Antibody Fv variants against Rhizobium etli methylglyoxal synthase

The target, methylglyoxal synthase from Rhizobium etli: MAGSKCLALIAHDQKKDDMAAFARANQELLSRWKIVATGTTGGRVLDAAPDLDVTRLKSGPLGGDQQIGALISTGEVDALIFFVDPLTPMPHDVDVKALMRLAIVYDIPMALNHATAIKLLPTLEA

The starting Fv, with VH and VL each numbered sequentially: VH: QITLKESGPTLVKPTQTLTLTCTFSGFSLADNVEVFSWIRQPPGKALEWLALIIFDDFTSNNPSLKSRLTVTKDTSKNQVVLTMTNMDPVDTATYYCARIDLDDALDYWGQGTLVTVSS VL: DIQMTQSPSSLSTSVGDRVTITCRASQGISKNLAWYQQKPGKAPKLLIYEASRLQSGVASRFSGSGSGTDFTFTISSLQPEDVATYFCQQHNSSSYTFGQGTKLEIK

The two are predicted to dock like this:
């Protein structure tokens, strides 16, 4: 069911510039996806690549991570790219673990950094 | 277009409970839950954030006022309700409701309502 | 709780002058900061979000910069209608705080 595939994009604050650059560099591949993103991450992606089909959810602090988790658990997300910042104490450490667990439980492809994302995204086109 | 309007009593006696209602329009009930905040401003003083609400089970209150504040939402009436207990003259302020946008900023504000707390 | 400190508390300058207001956070807030304008008797108006992004419909003479703990708000050429009090506000978490405000007047 390639025409309805949904990709979730999330980035911690220190990784939002990296996510925007990733979106700009890969906008041709990303244009084939429906994208859901947390509030500010989604805004940065749209600024970098305005033609992408991005639905902005709430920000992380206001429950955007939980919104993405719910979408994973209902089968509405087919892949997850989450640029994690492990070096800054983050209020979302629990959210990271919970979201990773959901991606594992529902067996969706997941990238937690740029290096994995650039290798993963081209293979998801199947 | 989104508009917000605060309503409620303009005079409250010390120790009483204040109940303020924010009525909004232009809100779509379809797929999005609007986020609202209450803010106050004593005459001639700085803005003070009071609380935000996404839905009744997801609220965040100013820690210094936490036990005094309750915020609820009635989507059937397009209303958000602030309840503040044990009012004191220092709580005299203009009370605003505002919307929190997807960038977590307060992009639409009501006109505000002045609440005076005195005997 | 994240404390926000604005400087100066008041400012009096001339039409056409460049105005600079600073805001300092007690801890790092990334770019999670907004600037508001409040005219007497009115509700605040959002000018700048995400530290530097201009809200739709806001004049281009307004700008913001900064990240982490130190932020700057600038009016490139002061206009008479810019007489107001300006507030910064952090939204780094689900608990918000405002700066104490900067009152801007024209000489």

Every structure and change in binding described here is a prediction, not a measurement.

1. Problem: What does VH Asp57Gly do to the starting design? Solution: It is computed to be favorable and gives the new parent sequence. Neither residue at this CDR-H2 position holds a target contact, but VH Val33 and Phe55 gain packing against target Lys58, and VH Glu34 gains a salt bridge to it. Glycine may help indirectly, by letting the loops settle differently.

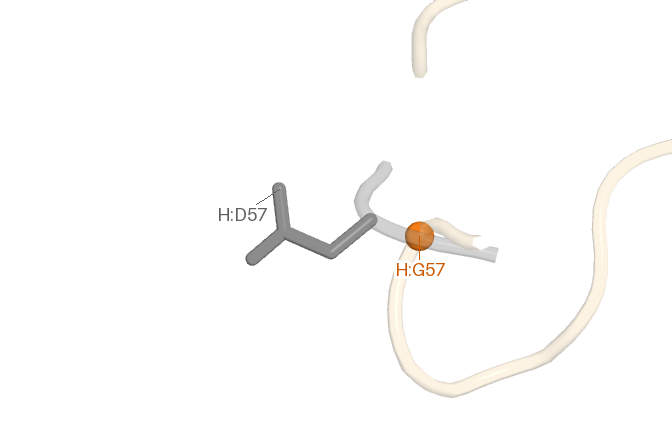
VH Asp57Gly, with the old side chain gray and the new residue orange; target residues, blue in other close-ups, are too distant to appear. These views use one predicted model apiece and draw its polar contacts as dashes; the text goes by what most predictions agree on, which may be fewer bonds.

2. Problem: How does VH Asp56Leu, next door, fare? Solution: It ranks worse than the parent sequence. The aspartate grazes target Gln66, whereas leucine finds no lasting partner. A hydrophobic side chain left exposed may be the cost.

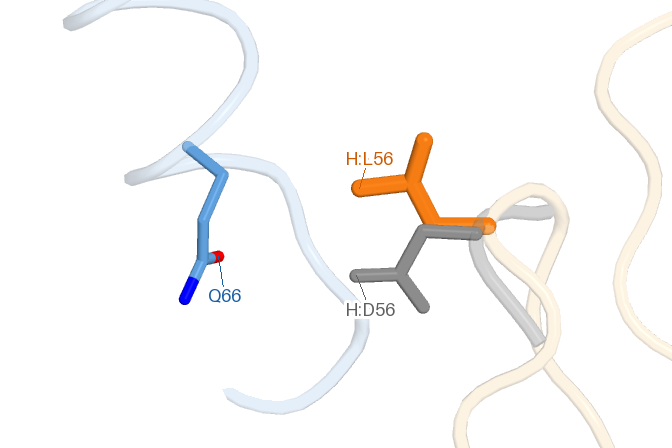
VH Asp56Leu with target Gln66.

3. Problem: What follows from VH Val33Gln in CDR-H1? Solution: The prediction is essentially unchanged, and the parent sequence stays. The backbone hydrogen bond to target Lys58 survives, while packing on that lysine gives way to a hydrogen bond with target Gln67, apparently an even trade.

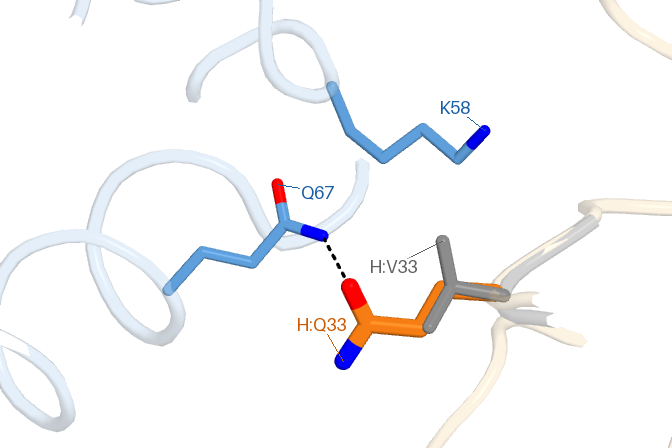
VH Val33Gln with target Lys58 and Gln67.

4. Problem: What about VH Val33Trp + Ile54Val + Phe55Trp? Solution: The calculation disfavors this candidate. VH Trp33 adds packing on target Gln67, and VH Val54 still meets target Leu62. However, VH Phe55 rests against target Lys58, Gly63 and Gln67, while its replacement only brushes Gln67. That loss may matter, though no mutation is isolated here.

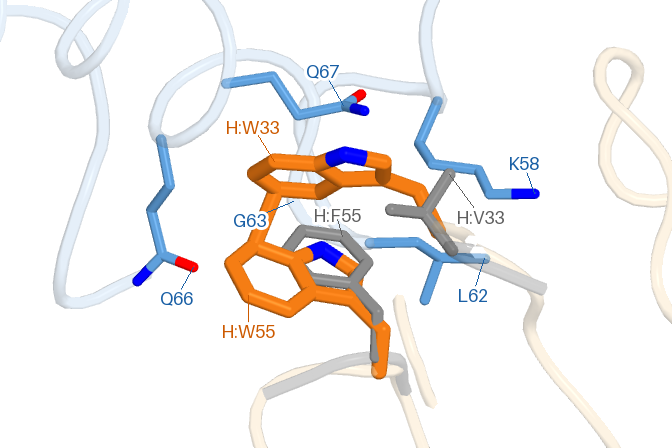
VH Val33Trp + Phe55Trp with target Lys58, Leu62, Gly63, Gln66 and Gln67.

5. Problem: How does VH Val35Glu in CDR-H1 compare? Solution: It is a slight predicted loss. Glutamate keeps the packing on target Lys58 and adds a salt bridge, but VH Glu34 loses its own bridge and VH Leu52 leaves target Leu62. The neighboring acids may compete for one lysine.

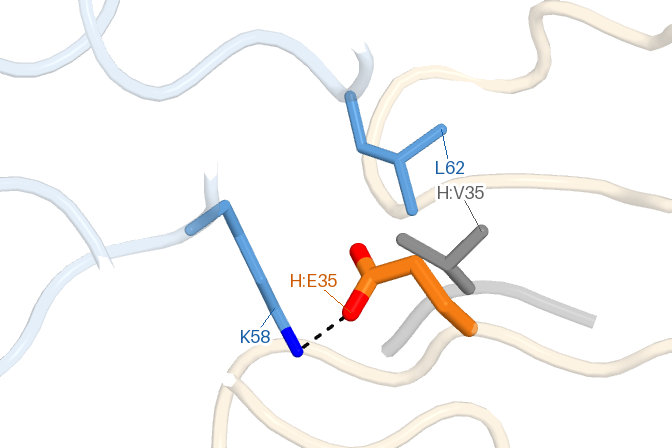
VH Val35Glu with target Lys58 and Leu62.

6. Problem: What happens with VH Leu102Glu in CDR-H3? Solution: It ranks far worse. Leucine lies against target Arg56 and Lys58. Glutamate keeps the first contact and turns the second into a salt bridge, while VH Val33 loses its packing on that lysine. The long aliphatic stems of these basic residues seem to prefer a hydrophobic neighbor.

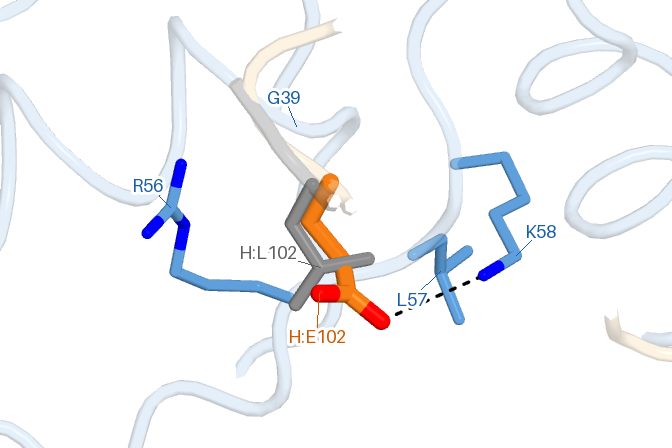
VH Leu102Glu with target Gly39, Arg56, Leu57 and Lys58.

7. Problem: What is the effect of VL Glu50Ala in CDR-L2? Solution: It is computed to be neutral and is not kept. Packing on target Thr40 and a salt bridge to target Arg44 disappear. New contacts elsewhere, including a bridge from VL Lys31 to target Asp17, may compensate.

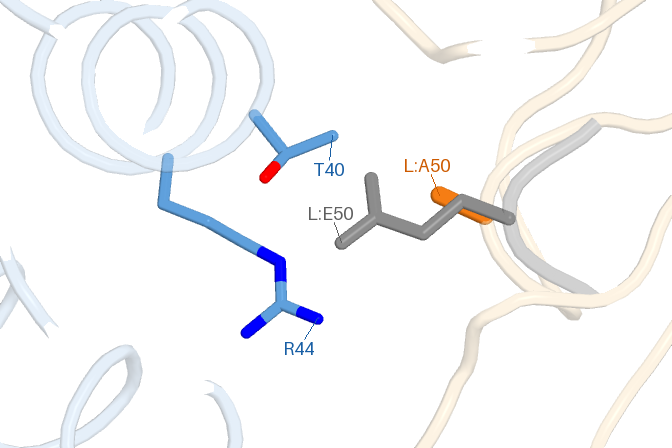
VL Glu50Ala with target Thr40 and Arg44.

8. Problem: How does VH Val33Trp do alone? Solution: It is computed to be unfavorable. The backbone hydrogen bond to target Lys58 remains, but the packing shifts to target Gln67. Glutamine gives up the same lysine packing without penalty, so tryptophan's bulk is the likelier cause.

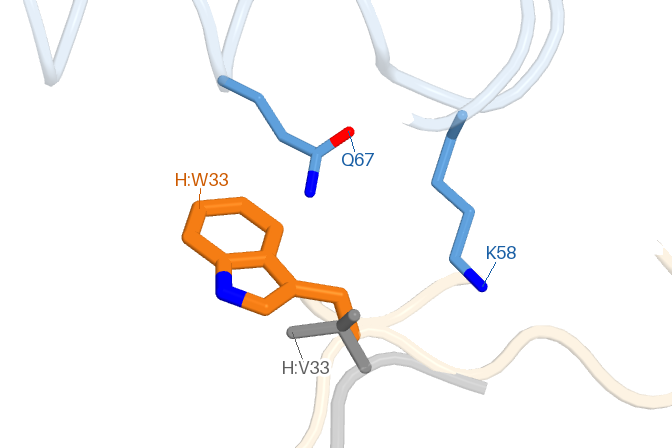
VH Val33Trp with target Lys58 and Gln67.

9. Problem: Where does VL Arg53Tyr in CDR-L2 rank? Solution: About level with the parent sequence, which stays. Arginine forms a salt bridge with target Asp47 but sits near the like charge of target Arg44, and tyrosine only skims both. Losing an attraction and a repulsion together may cancel out, although the bridge from VH Glu34 to target Lys58 also goes.

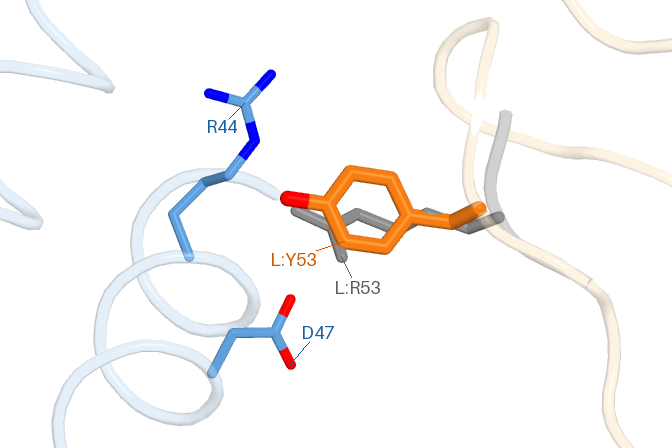
VL Arg53Tyr with target Arg44 and Asp47.

10. Problem: What comes of VH Val35Asn + VH Ser60Tyr + VL Ser30Tyr? Solution: A predicted gain, and all three enter the parent sequence. VH Asn35 exchanges packing on target Lys58 for a hydrogen bond to the backbone of target Leu62. VH Tyr60 lightly touches target Pro61 and Leu62, where serine has no lasting contact. In CDR-L1, VL Tyr30 keeps the packing on target Asp13 and adds a hydrogen bond to target Arg44. The new hydrogen bonds plausibly help, but the credit cannot be divided.

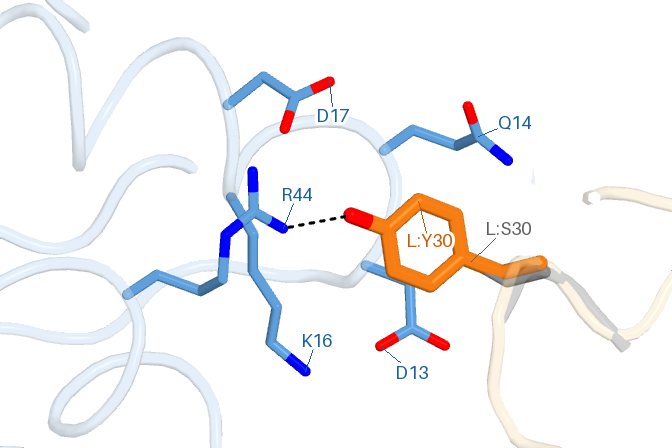
VL Ser30Tyr with target Asp13, Gln14, Lys16, Asp17 and Arg44.

11. Problem: How does VH Asp56Leu fare in this parent sequence? Solution: It is favored by the calculation and carried forward. The aspartate here hydrogen-bonds to target Gln66, and leucine packs against that residue instead. In candidate 2 the same leucine has no partner and ranks worse, so its value seems to depend on the loop being within reach of the target.

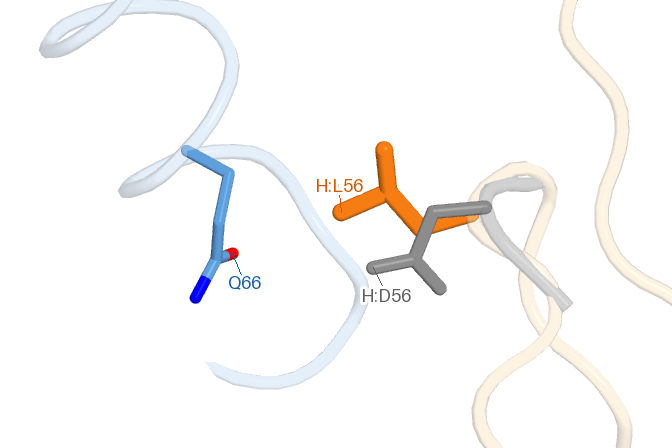
VH Asp56Leu with target Gln66.

12. Problem: What does VH Glu34Trp in CDR-H1 do? Solution: The candidate ranks worse. A salt bridge with target Lys58 becomes a glancing touch, which suggests that a large neutral ring cannot stand in for the charge pair.

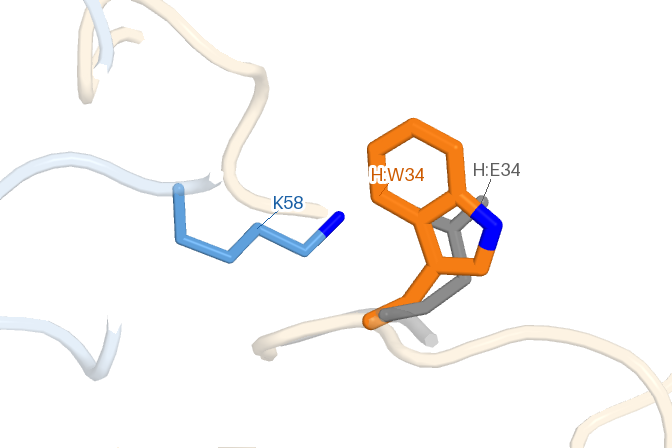
VH Glu34Trp with target Lys58.

13. Problem: What about VH Tyr60Ile + VH Asp104Trp + VL Ser93Phe? Solution: The predicted loss is large, and the complex cannot be modelled reliably. In the parent sequence, VH Asp104 in CDR-H3 hydrogen-bonds to target Ser59 and lies against target Leu62, while the other two positions make only faint contact. Replacing the aspartate is therefore a plausible but unproven cause.

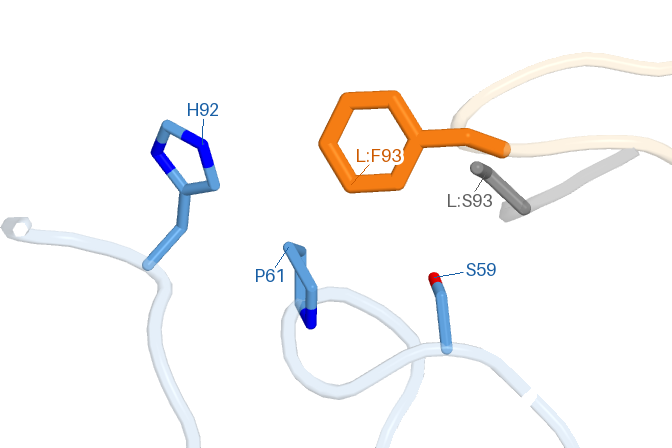
VL Ser93Phe with target Ser59, Pro61 and His92, the old binder overlaid on the new pose.

14. Problem: How does VL Tyr30Asn compare? Solution: It is strongly disfavored by the calculation. Tyrosine spans target Asp13 and Arg44, and asparagine may be too short to do so. With no trustworthy placement of this candidate, its contacts cannot confirm that.

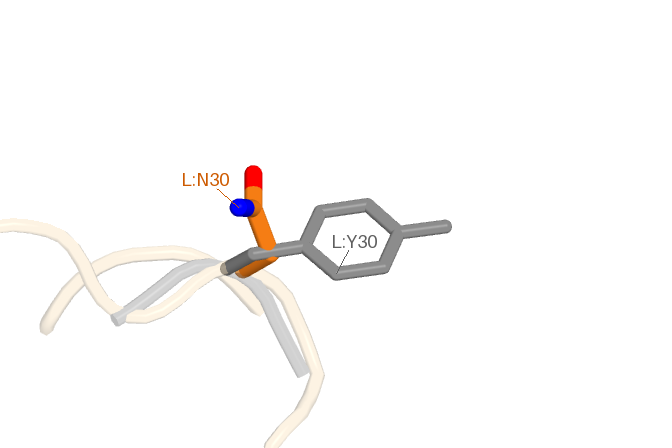
VL Tyr30Asn, the old binder overlaid on the new pose, with no target residue near enough to draw.

15. Problem: What results from VH Gly57Tyr + VL His91Phe + VL Ser93Gly? Solution: It ranks far worse, and its position on the target is uncertain. Of the original residues, only VL Ser93 in CDR-L3 even grazes the target, at Pro61 and Leu62, so the contacts do not explain the result. Altered loop shape is one possibility.

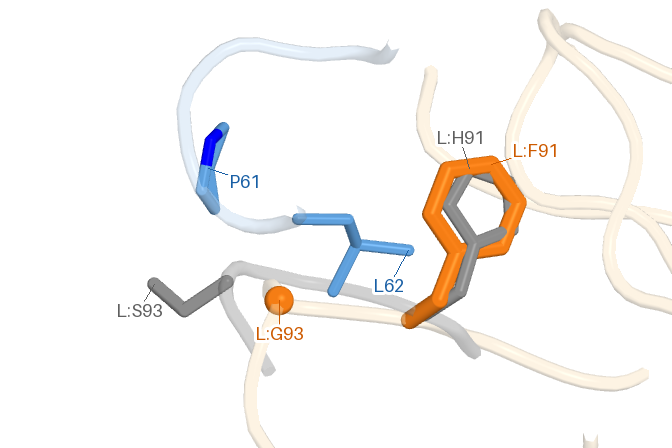
VL His91Phe + Ser93Gly with target Pro61 and Leu62.

16. Problem: How does VH Glu34Asp + VL Tyr30His + VL Glu50Leu fare? Solution: The combination is computed to be unfavorable. VH Asp34 retains the bridge to target Lys58, and VL Leu50 the packing on target Thr40. VL His30 sits against target Asp13 and Gln14 but lacks the hydrogen bond to target Arg44. That loss would fit candidate 14, though any of the three mutations could contribute.

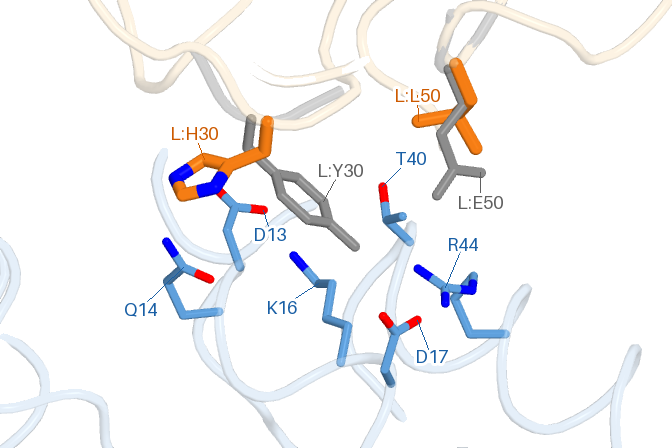
VL Tyr30His + Glu50Leu with target Asp13, Gln14, Thr40 and Arg44.

17. Problem: What is the effect of VL Ser93Asp? Solution: The ranking hardly moves, and the mutation is not kept. Faint contact with target Pro61 and Leu62 becomes packing on target Pro91 and a hydrogen bond to target His92. The cost of stripping water from the carboxylate may offset these additions.

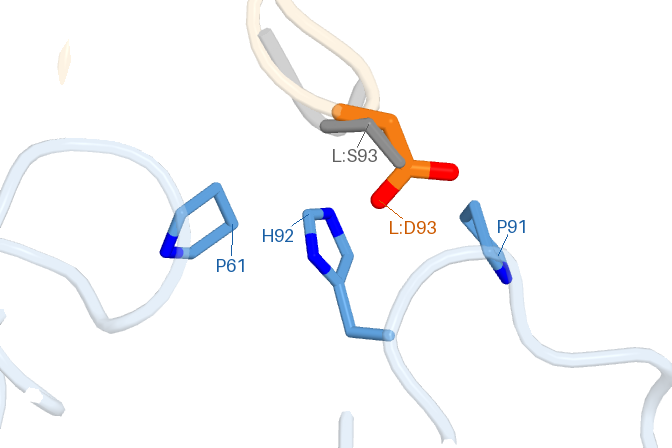
VL Ser93Asp with target Pro61, Pro91 and His92.

18. Problem: What happens with VL Glu50Gln? Solution: The calculation is indifferent, so the parent sequence stays. Both side chains rest on target Thr40. Together with the alanine result, this suggests that the charge here is dispensable.

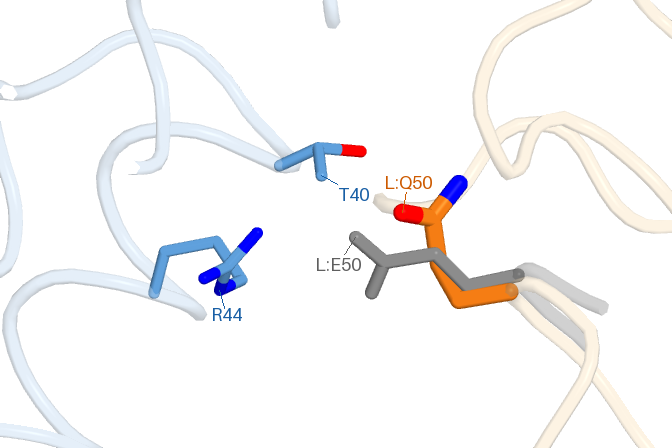
VL Glu50Gln with target Thr40 and Arg44.

19. Problem: Where does VH Leu102Ser rank? Solution: Worse than the parent sequence. Serine hydrogen-bonds to the backbone of target Leu57 but gives up the packing on target Arg56 and Lys58. As with glutamate, a polar contact appears to be a poor substitute for hydrophobic cover.

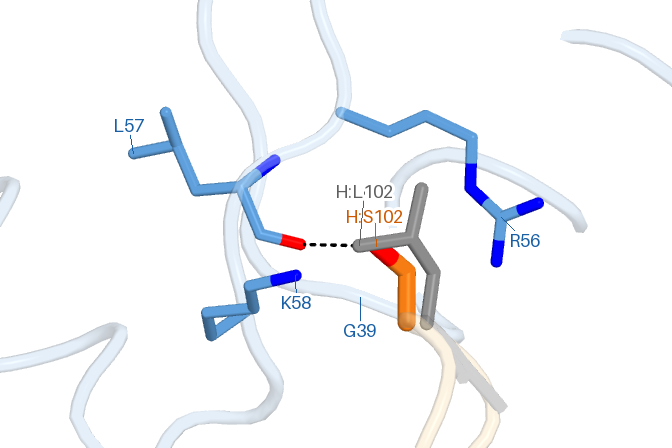
VH Leu102Ser with target Gly39, Arg56, Leu57 and Lys58.

The best design overall is candidate 11, which carries VH Val35Asn + VH Asp56Leu + VH Asp57Gly + VH Ser60Tyr + VL Ser30Tyr. It ranks far better than the start, and its interface is predicted with confidence.

Its sequence: VH: QITLKESGPTLVKPTQTLTLTCTFSGFSLADNVENFSWIRQPPGKALEWLALIIFLGFTYNNPSLKSRLTVTKDTSKNQVVLTMTNMDPVDTATYYCARIDLDDALDYWGQGTLVTVSS VL: DIQMTQSPSSLSTSVGDRVTITCRASQGIYKNLAWYQQKPGKAPKLLIYEASRLQSGVASRFSGSGSGTDFTFTISSLQPEDVATYFCQQHNSSSYTFGQGTKLEIK

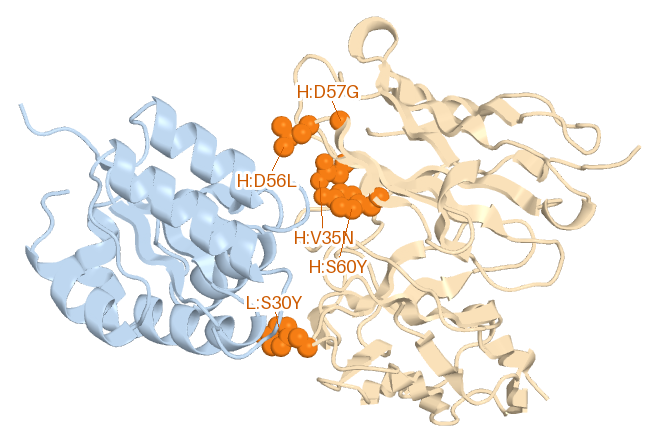
The final complex, with the target pale blue, the binder pale orange and the side chains that differ from the start as orange spheres.

The predictions favor a binder whose VH loops surround target Lys58 and Leu62. The lysine is best served by an acid at VH 34 and hydrophobic cover from VH Val33, Phe55 and Leu102. Target Leu62 takes packing from VH Leu52, Ile54 and Ile100, and its backbone a hydrogen bond with VH Asn35. Alongside, VH Asp103 pairs with target Arg56 and VH Asp104 with target Ser59, though neither is varied alone. Glycine is favored at VH 57, and leucine at VH 56 when it reaches target Gln66.

In VL, the predictions favor tyrosine at position 30, long enough to span target Asp13 and Arg44, while positions 50, 53 and 93 tolerate the single mutations tried. They argue against a polar residue at VH 102, tryptophan at VH 33 or 34, asparagine at VL 30 and, mildly, a second acid at VH 35.